The target is a bacterial polymerase beta nucleotidyltransferase domain-containing protein: MNMPSREISLYFKEKDEVIAVYLFGSYAQGKERAWSDVDIGVLFHLHNRATMRKKRTQYLTKLGRVLRKDIHIVILNTAGEELLKQVFAKGKCVLINDHQKHAHFRMVMFSRIADFDYYRRPMQAGLVKKVMEERTIG

The starting design is a 70-residue minibinder: MTREEVLRELEEFFRALPGESVEEKIRELREAMKNPEFAEALRRRARNATPRQRRFIELQLAFGRLLASQ

Here is the predicted structure of the unmutated complex.
């Protein structure tokens, strides 16, 4: 288990303004070196960019001291498509405070980054049916 | 659209997108559909969506109707 993931989750768990947090980059892929930055993506409930940037600055200071590492924090709400592709493809979601808004965000972002250029693989029909039915068991 | 068409096309969209398995993306869509505001937001977005974005929105809304019929 990646130690930064636990500390990041604990730090953000109490932040009412945070929907979800991702670890990405070398730490998410297990390719970090001693000098590697810890790359963190934060999804906010907030909509004001200046407010989100102010929160990011506060997190940089406080979380950097907790991790004793250089960290980089990206605001996912305003991230570009290429960065979102990287975060979703190779990142790890380490915290979800609000599951419905997190799912909403991911579906909205998927709509923005949809690309038919990716290699398409056939999917067995039973797989999709199984996922649809899992809800009724709970 | 038929049930089979909806499921097949959603799989195609999700397989072309980065990240977790198609299974997990379908679960996330199911989670999002629990909130009526999500479906409403999708309808609003369709007004200014590209044809491809609109197709994806239509499939998501159709999926929501399939869930309601379970």
């Amino acid at each position: 288990m990646n130690m930064p993931s636990r500390e990041i989750s604990l730090y953000f768990k109490e932040k009412d303004e945070v929907i979800a947090v991702y670890l990405f980059g070398s730490y998410a892929q297990g390719k970090e070196r001693a000098w590697s930055d810890v790359d963190i993506g934060v999804l906010f409930h907030l909509h004001n960019r200046a407010t989100m940037r102010k929160k990011r600055t506060q997190y940089l200071t406080k979380l950097g001291r907790v991790l004793r590492k250089d960290i980089h924090i990206v605001i996912l709400n305003t991230a570009g498509e290429e960065l979102l592709k990287q975060v979703f493809a190779k990142g790890k979601c380490v915290l979800i405070n609000d599951h419905q808004k997190h799912a909403h965000f991911r579906m909205v972002m998927f709509s923005r980054i949809a690309d038919f250029d990716y290699y398409r693989r056939p999917m067995q029909a039973g797989l999709v049916k199984k996922v649809m039915e899992e809800r009724t068991i709970g | 659209m038929t049930r089979e068409e909806v499921l097949r096309e959603l799989e195609e969209f999700f397989r072309a997108l980065p990240g977790e398995s198609v299974e997990e993306k379908i679960r996330e869509l199911r989670e999002a559909m629990k909130n009526p505001e999500f479906a409403e937001a999708l309808r609003r977005r369709a007004r200014n969506a590209t044809p491809r974005q609109r197709r994806f929105i239509e499939l998501q809304l159709a999926f929501g109707r399939l869930l309601a019929s379970q």

The site is a helical surface of the target, where nonpolar M107, F110, I113 and A114 lie among polar and charged residues such as Q100, R106 and S111. Below, residues numbered up to 70 are the binder's, and higher numbers are the target's. All structures and binding outcomes here are computed; none is measured.

## Variant 1: E28K

E28, in helix 2, lies against the target's R106 and M107 and forms a salt bridge with R106. What does E28K do?

It ranks lower than the starting design, which remains the running best. The variant cannot be placed reliably on the target, but lysine probably turns an attraction to R106 into repulsion.

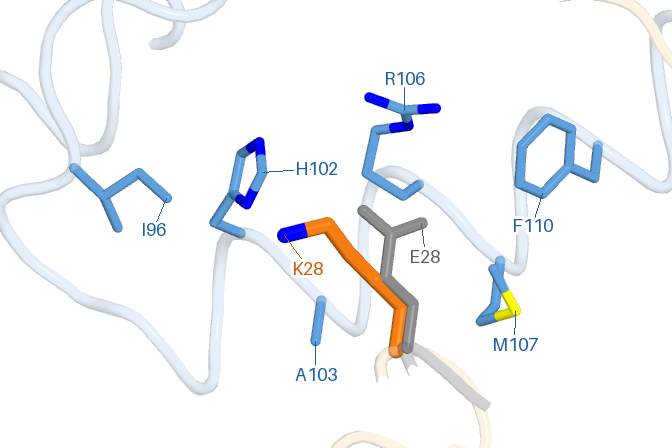
E28K near target R106 and M107, with the old side chain gray, the new one orange and target residues blue. These views use one predicted model apiece and draw its polar contacts as dashes; the text counts only contacts that most of the models share.

## Variant 2: P18W and Q70S

Loop residue P18 touches the target's K85 and A89, while terminal Q70 has no lasting partner. How do P18W and Q70S fare?

The pair is computed to be unfavorable and is dropped. No dependable binding geometry emerges. Tryptophan may be too bulky here, though the edits are not tested separately.

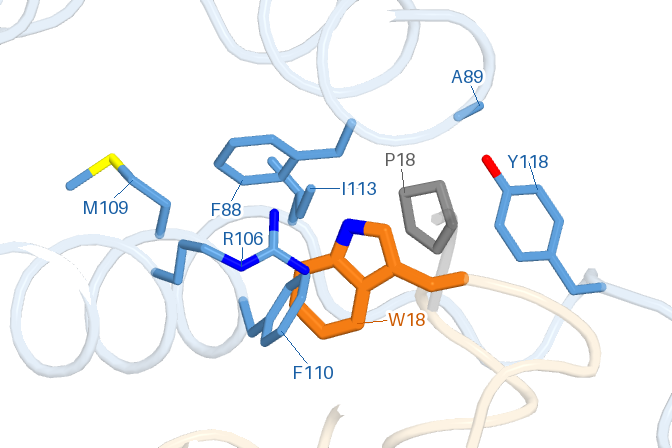
P18W, overlaid on the earlier pose, near target F88, A89 and F110.

## Variant 3: N35D and R52Y

N35, in a loop, grazes the target's Q100, and R52, in helix 4, meets A114. What follows from N35D with R52Y?

This variant ranks far higher and becomes the running best. The binder shifts, and D35 contacts Q100, forms a salt bridge with K101 and hydrogen-bonds to H104. Y52 rests against A114, Y118 and Y119, and the binder's E37 also pairs with K101. Either charge pairing or aromatic packing could explain the gain.

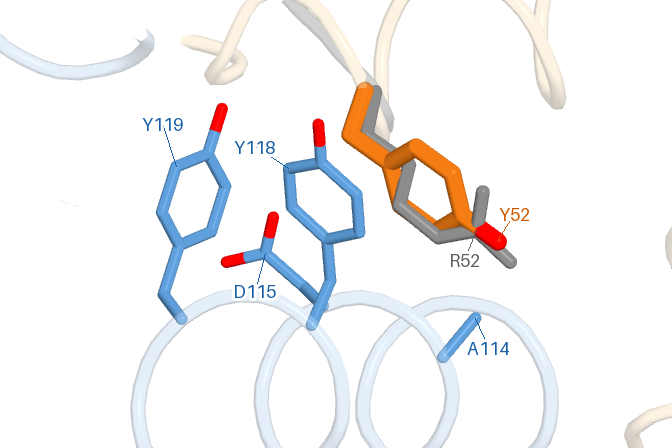
R52Y near target A114, Y118 and Y119, with the old binder overlaid on the new pose.

## Variant 4: E28M

E28 still forms its salt bridge with the target's R106. What happens when E28M makes the side chain neutral?

The edit is predicted to strengthen binding and is carried forward. M28 nestles against A103, R106 and M107, suggesting that broader nonpolar contact more than repays the lost salt bridge.

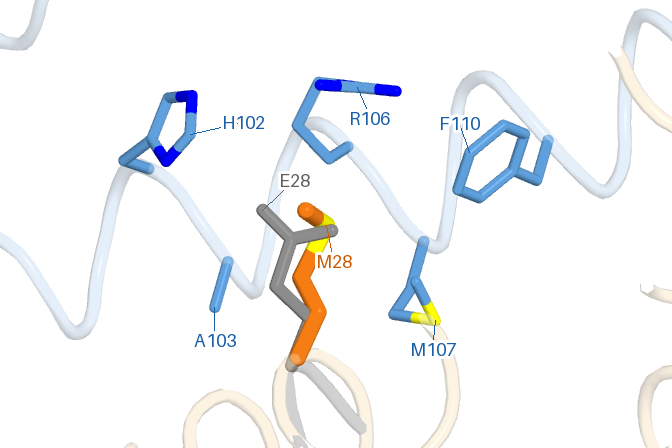
E28M beside target A103, R106 and M107.

## Variant 5: A16S

A16, in helix 1, makes no consistent contact with the target. Does A16S matter?

It is predicted to be tolerated, ranking about the same, and the running best keeps alanine. Serine finds no partner either, which probably explains the indifference.

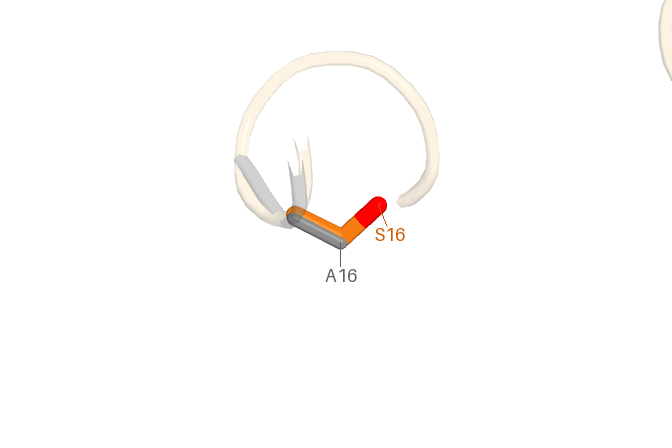
A16S, with no target residue near enough to draw.

## Variant 6: Y52R

Y52 touches the target's A114, Y118 and Y119, with a backbone hydrogen bond to Y119. What if Y52R restores the original residue?

The ranking hardly moves, and Y52 stays. Arginine only brushes D115, while the binder's D35, F38 and Q53 gain contacts. The aromatic packing thus seems dispensable, pointing to N35D as the likelier source of the gain in variant 3.

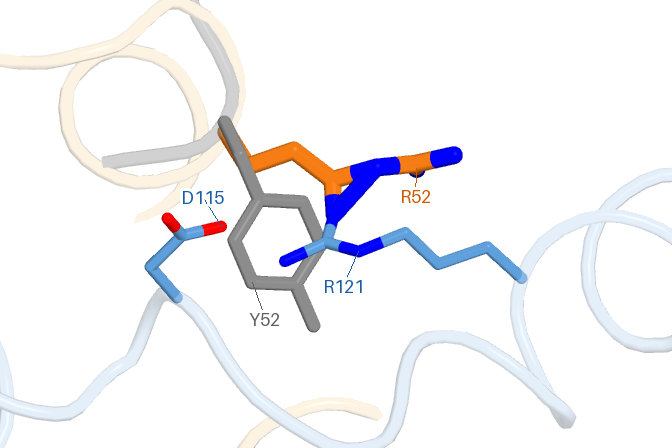
Y52R near target D115 and R121, with the old binder overlaid on the new pose.

## Variant 7: A41G and Q60H

A41, in helix 3, lightly touches the target's H104, and Q60, in helix 4, hydrogen-bonds to S111. What is the effect of A41G with Q60H?

Together they are expected to reduce affinity, and neither is kept. Neither new residue holds a target contact. The lost hydrogen bond may be responsible, or glycine may loosen its helix.

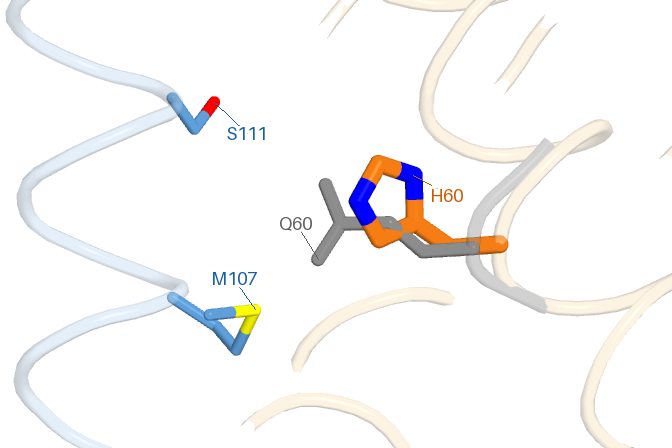
Q60H beside target M107 and S111.

## Variant 8: D35Y

D35 pairs with the target's K101 and hydrogen-bonds to H104. How does D35Y compare?

It ranks far lower, so aspartate stays. Tyrosine leans on Q100 but makes neither polar interaction. With both asparagine and tyrosine missing the salt bridge, this position appears to favor a small, negatively charged side chain.

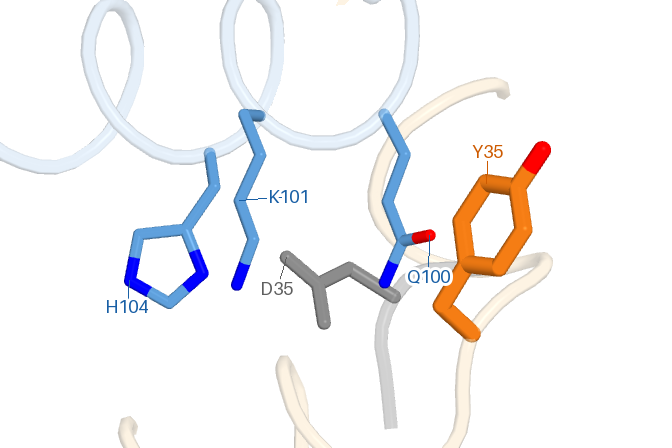
D35Y near target Q100, K101 and H104.

## Variant 9: L17P and E37I

Loop residue L17 sits against the target's F110, I113 and A114, while E37, in helix 3, forms a salt bridge with K101. What do L17P and E37I bring?

They are predicted to be very damaging and are discarded. P17 retains only F110, and I37 loses K101. Reduced hydrophobic coverage and the missing charge pair could both contribute.

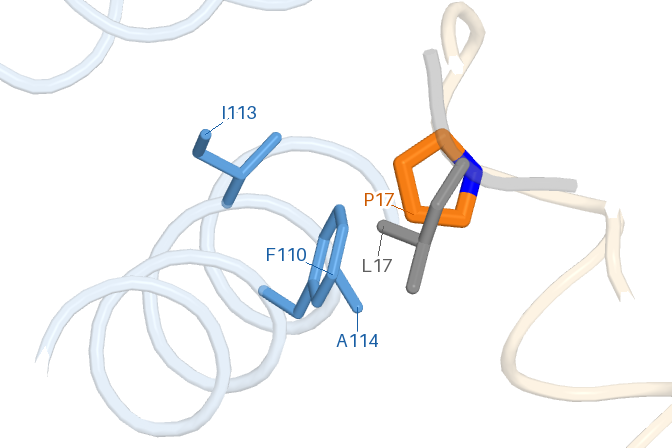
L17P beside target F110, I113 and A114.

## Variant 10: F14E and Q53Y

F14, in helix 1, contacts the target's M107. Q53, in helix 4, touches D115 and hydrogen-bonds to the backbone of S111. Where do F14E and Q53Y leave the design?

It ranks far lower than the running best. The binder shifts, E14 loses M107, and Y53 keeps D115 without the hydrogen bond. A charge probably suits the nonpolar M107 poorly, although either edit could carry the cost.

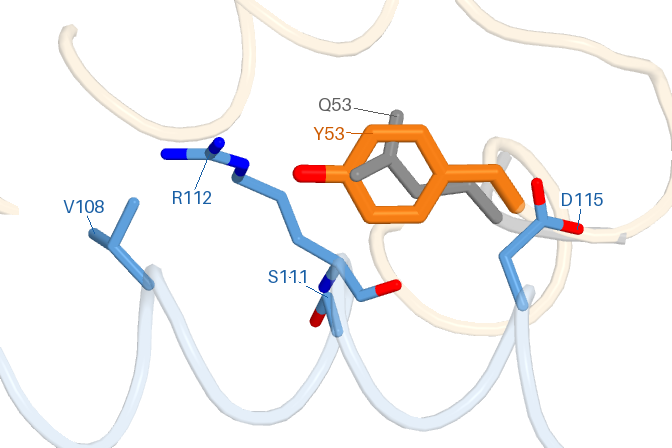
Q53Y near target S111, R112 and D115, with the old binder overlaid on the new pose.

## Variant 11: F56M

F56, in helix 4, lies across the target's F110, S111 and A114. What comes of F56M, which swaps one hydrophobic side chain for another?

Binding is predicted to weaken sharply, so F56 remains. Methionine only skims F110 and S111, and the binder's F14, L17 and P18 also lose contacts. The broad, rigid ring seems to support the surrounding interface in a way a flexible chain cannot.

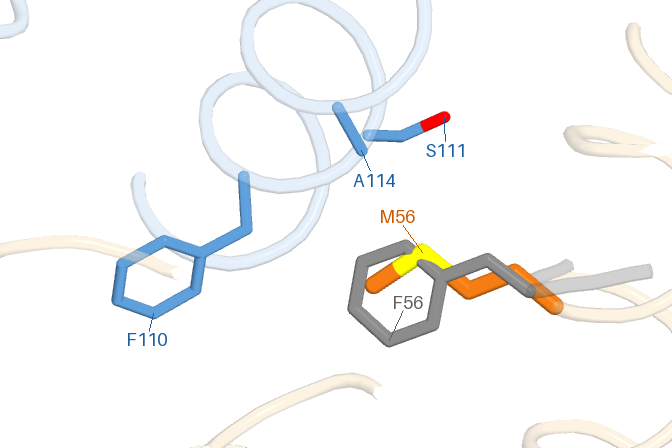
F56M beside target F110, S111 and A114.

## Variant 12: L17H and A32R

L17 covers the target's F110, I113 and A114, and A32, in helix 2, meets A103. How do L17H and A32R perform?

The combination is computed to be highly unfavorable and is set aside. Its placement is too uncertain to read contacts from. Histidine may be too polar for the patch, and arginine too large for the space beside A103.

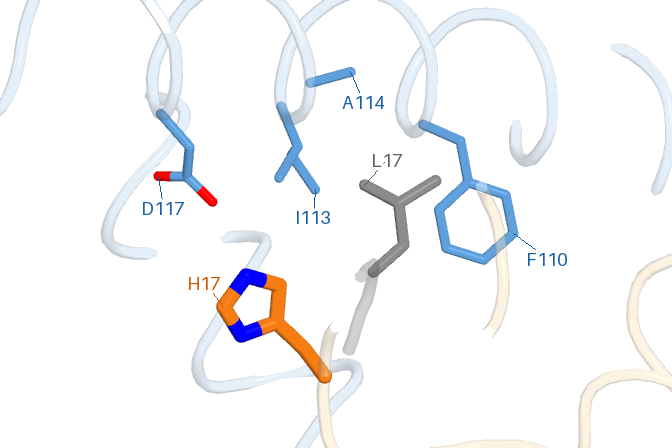
L17H, overlaid on the earlier pose, near target F110, I113 and A114.

## Variant 13: R45P

R45, in helix 3, rests against the target's R112. What does R45P change?

This edit is expected to reduce affinity greatly and is not kept. P45 has no stable partner, and the binder's E31, K34 and F56 lose contacts too. Proline lacks the backbone hydrogen that a helix relies on, so distortion of helix 3 is a likely cause.

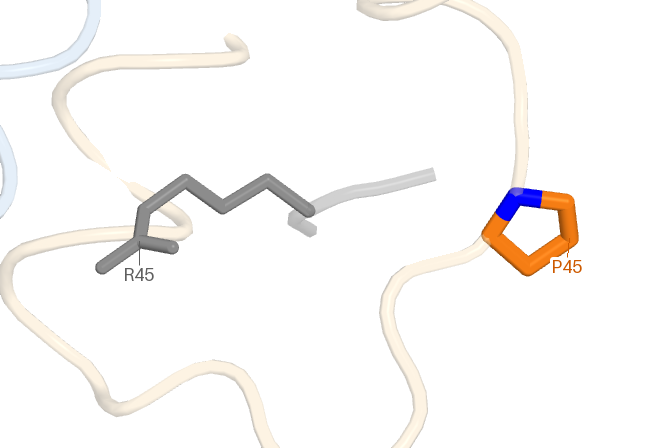
R45P, with the old binder overlaid on the new pose and no target residue near enough to draw.

## Variant 14: E20R and P51I

Loop residue E20 forms a salt bridge with the target's R106, and P51, in helix 4, just reaches Y119. What results from E20R with P51I?

The variant ranks far lower and is dropped. R20 loses R106, I51 meets the target's M132, and the binder shifts, parting Y52 from Y119. Repulsion from R106 would echo E28K, but removing proline may also matter.

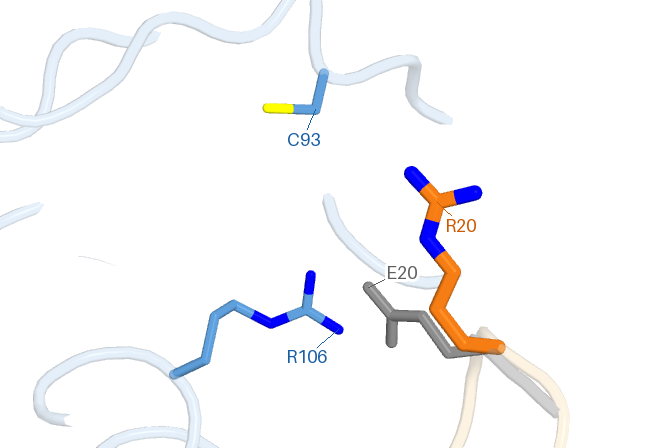
E20R near target C93 and R106, with the old binder overlaid on the new pose.

## Variant 15: P18V and Q53D

P18 touches the target's K85 and A89, while Q53 engages D115 and the backbone of S111. How do P18V and Q53D affect the design?

They are predicted to weaken binding greatly, leaving the running best unchanged. No trustworthy arrangement of the complex is found. Valine may alter the loop's shape, and aspartate may repel D115.

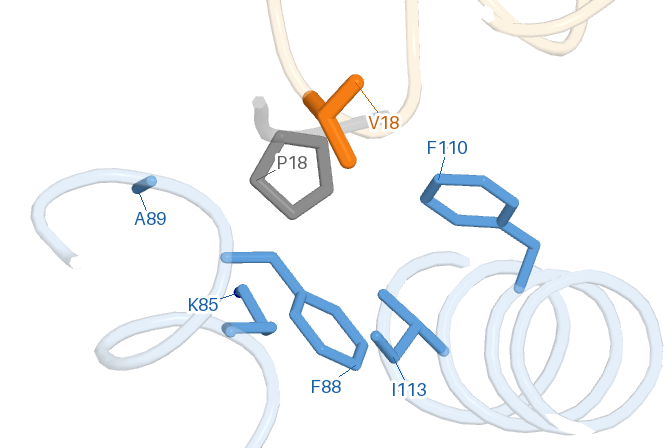
P18V, overlaid on the earlier pose, near target K85, F88 and A89.

## Variant 16: M28D and R45E

M28 contacts the target's A103, R106 and M107, and R45 lies against R112. What happens with M28D and R45E?

The pair is predicted to be advantageous and joins the running best. D28 trades methionine's packing for a salt bridge with R106, while E45 touches V108 and forms a salt bridge with R112. Matching both arginines with acids plausibly helps, but neither edit is isolated, so aspartate need not be better than methionine at 28.

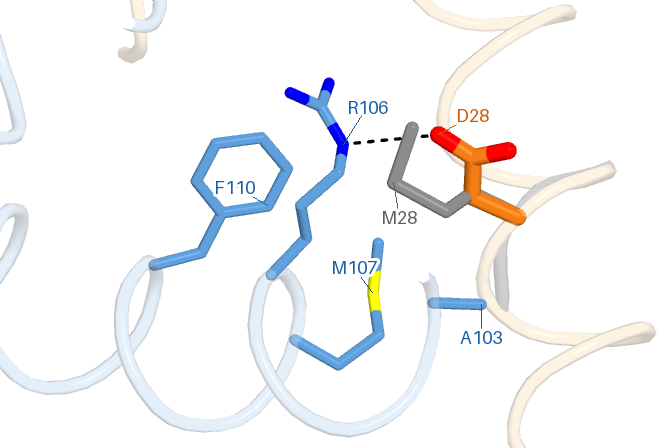
M28D near target A103, R106 and M107.

## Variant 17: Q53Y and I57L

Q53 now hydrogen-bonds to the target's S111 and touches D115, while I57, also in helix 4, grazes S111. What do Q53Y and I57L do?

They are computed to be strongly unfavorable and are not adopted. L57 still only grazes S111. Y53 contacts S111, R112 and D115 without the hydrogen bond, and the binder's E45 loses its packing against V108 and R112. Tyrosine may crowd this area, though I57L could share the cost.

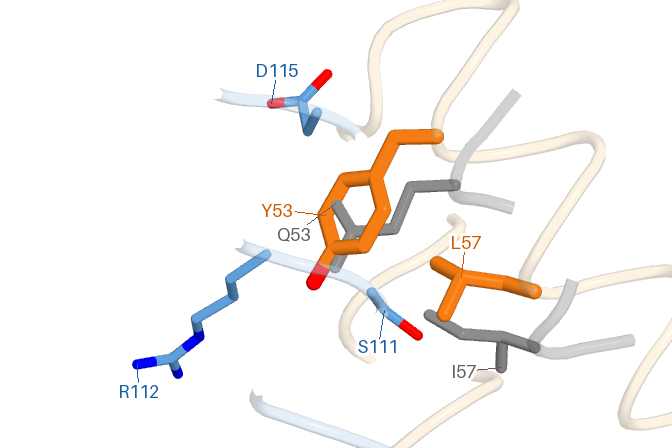
Q53Y and I57L near target S111, R112 and D115.

## What this target wants

The overall best is variant 16, which carries E28D, N35D, R45E and R52Y and ranks far higher than the start, with a confidently predicted interface: MTREEVLRELEEFFRALPGESVEEKIRDLREAMKDPEFAEALRREARNATPYQRRFIELQLAFGRLLASQ

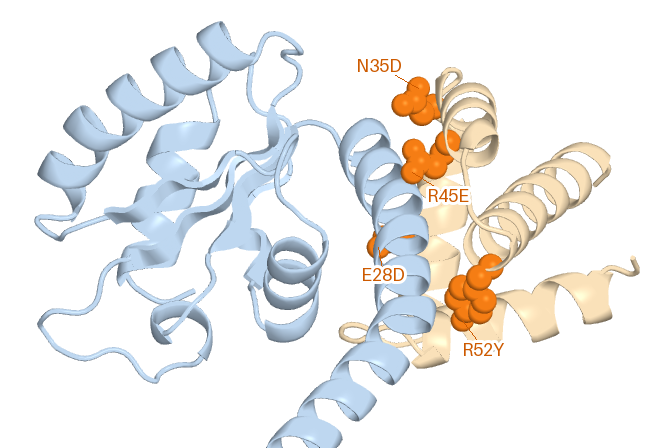
The final complex, with the target pale blue, the binder pale orange and side chains that differ from the start as orange spheres.

The predictions favor a hydrophobic center, with binder F14, L17 and F56 covering target M107, F110, I113 and A114. The evidence is clearest for the aromatic ring at 56, since 14 and 17 change only alongside other edits.

Around that center, they favor acids facing the target's basic residues: D35 and E37 at K101, E20 and D28 at R106, and E45 at R112. D35 has the most direct support, and position 28 also does well with methionine. Paired edits suggest keeping P18 and the hydrogen-bonding Q53 and Q60, whereas 16 accepts serine and 52 takes tyrosine or arginine.

The predictions argue against positive charge near R106, polar replacements in the hydrophobic center, tyrosine at 35 and probably 53, and proline within helix 3.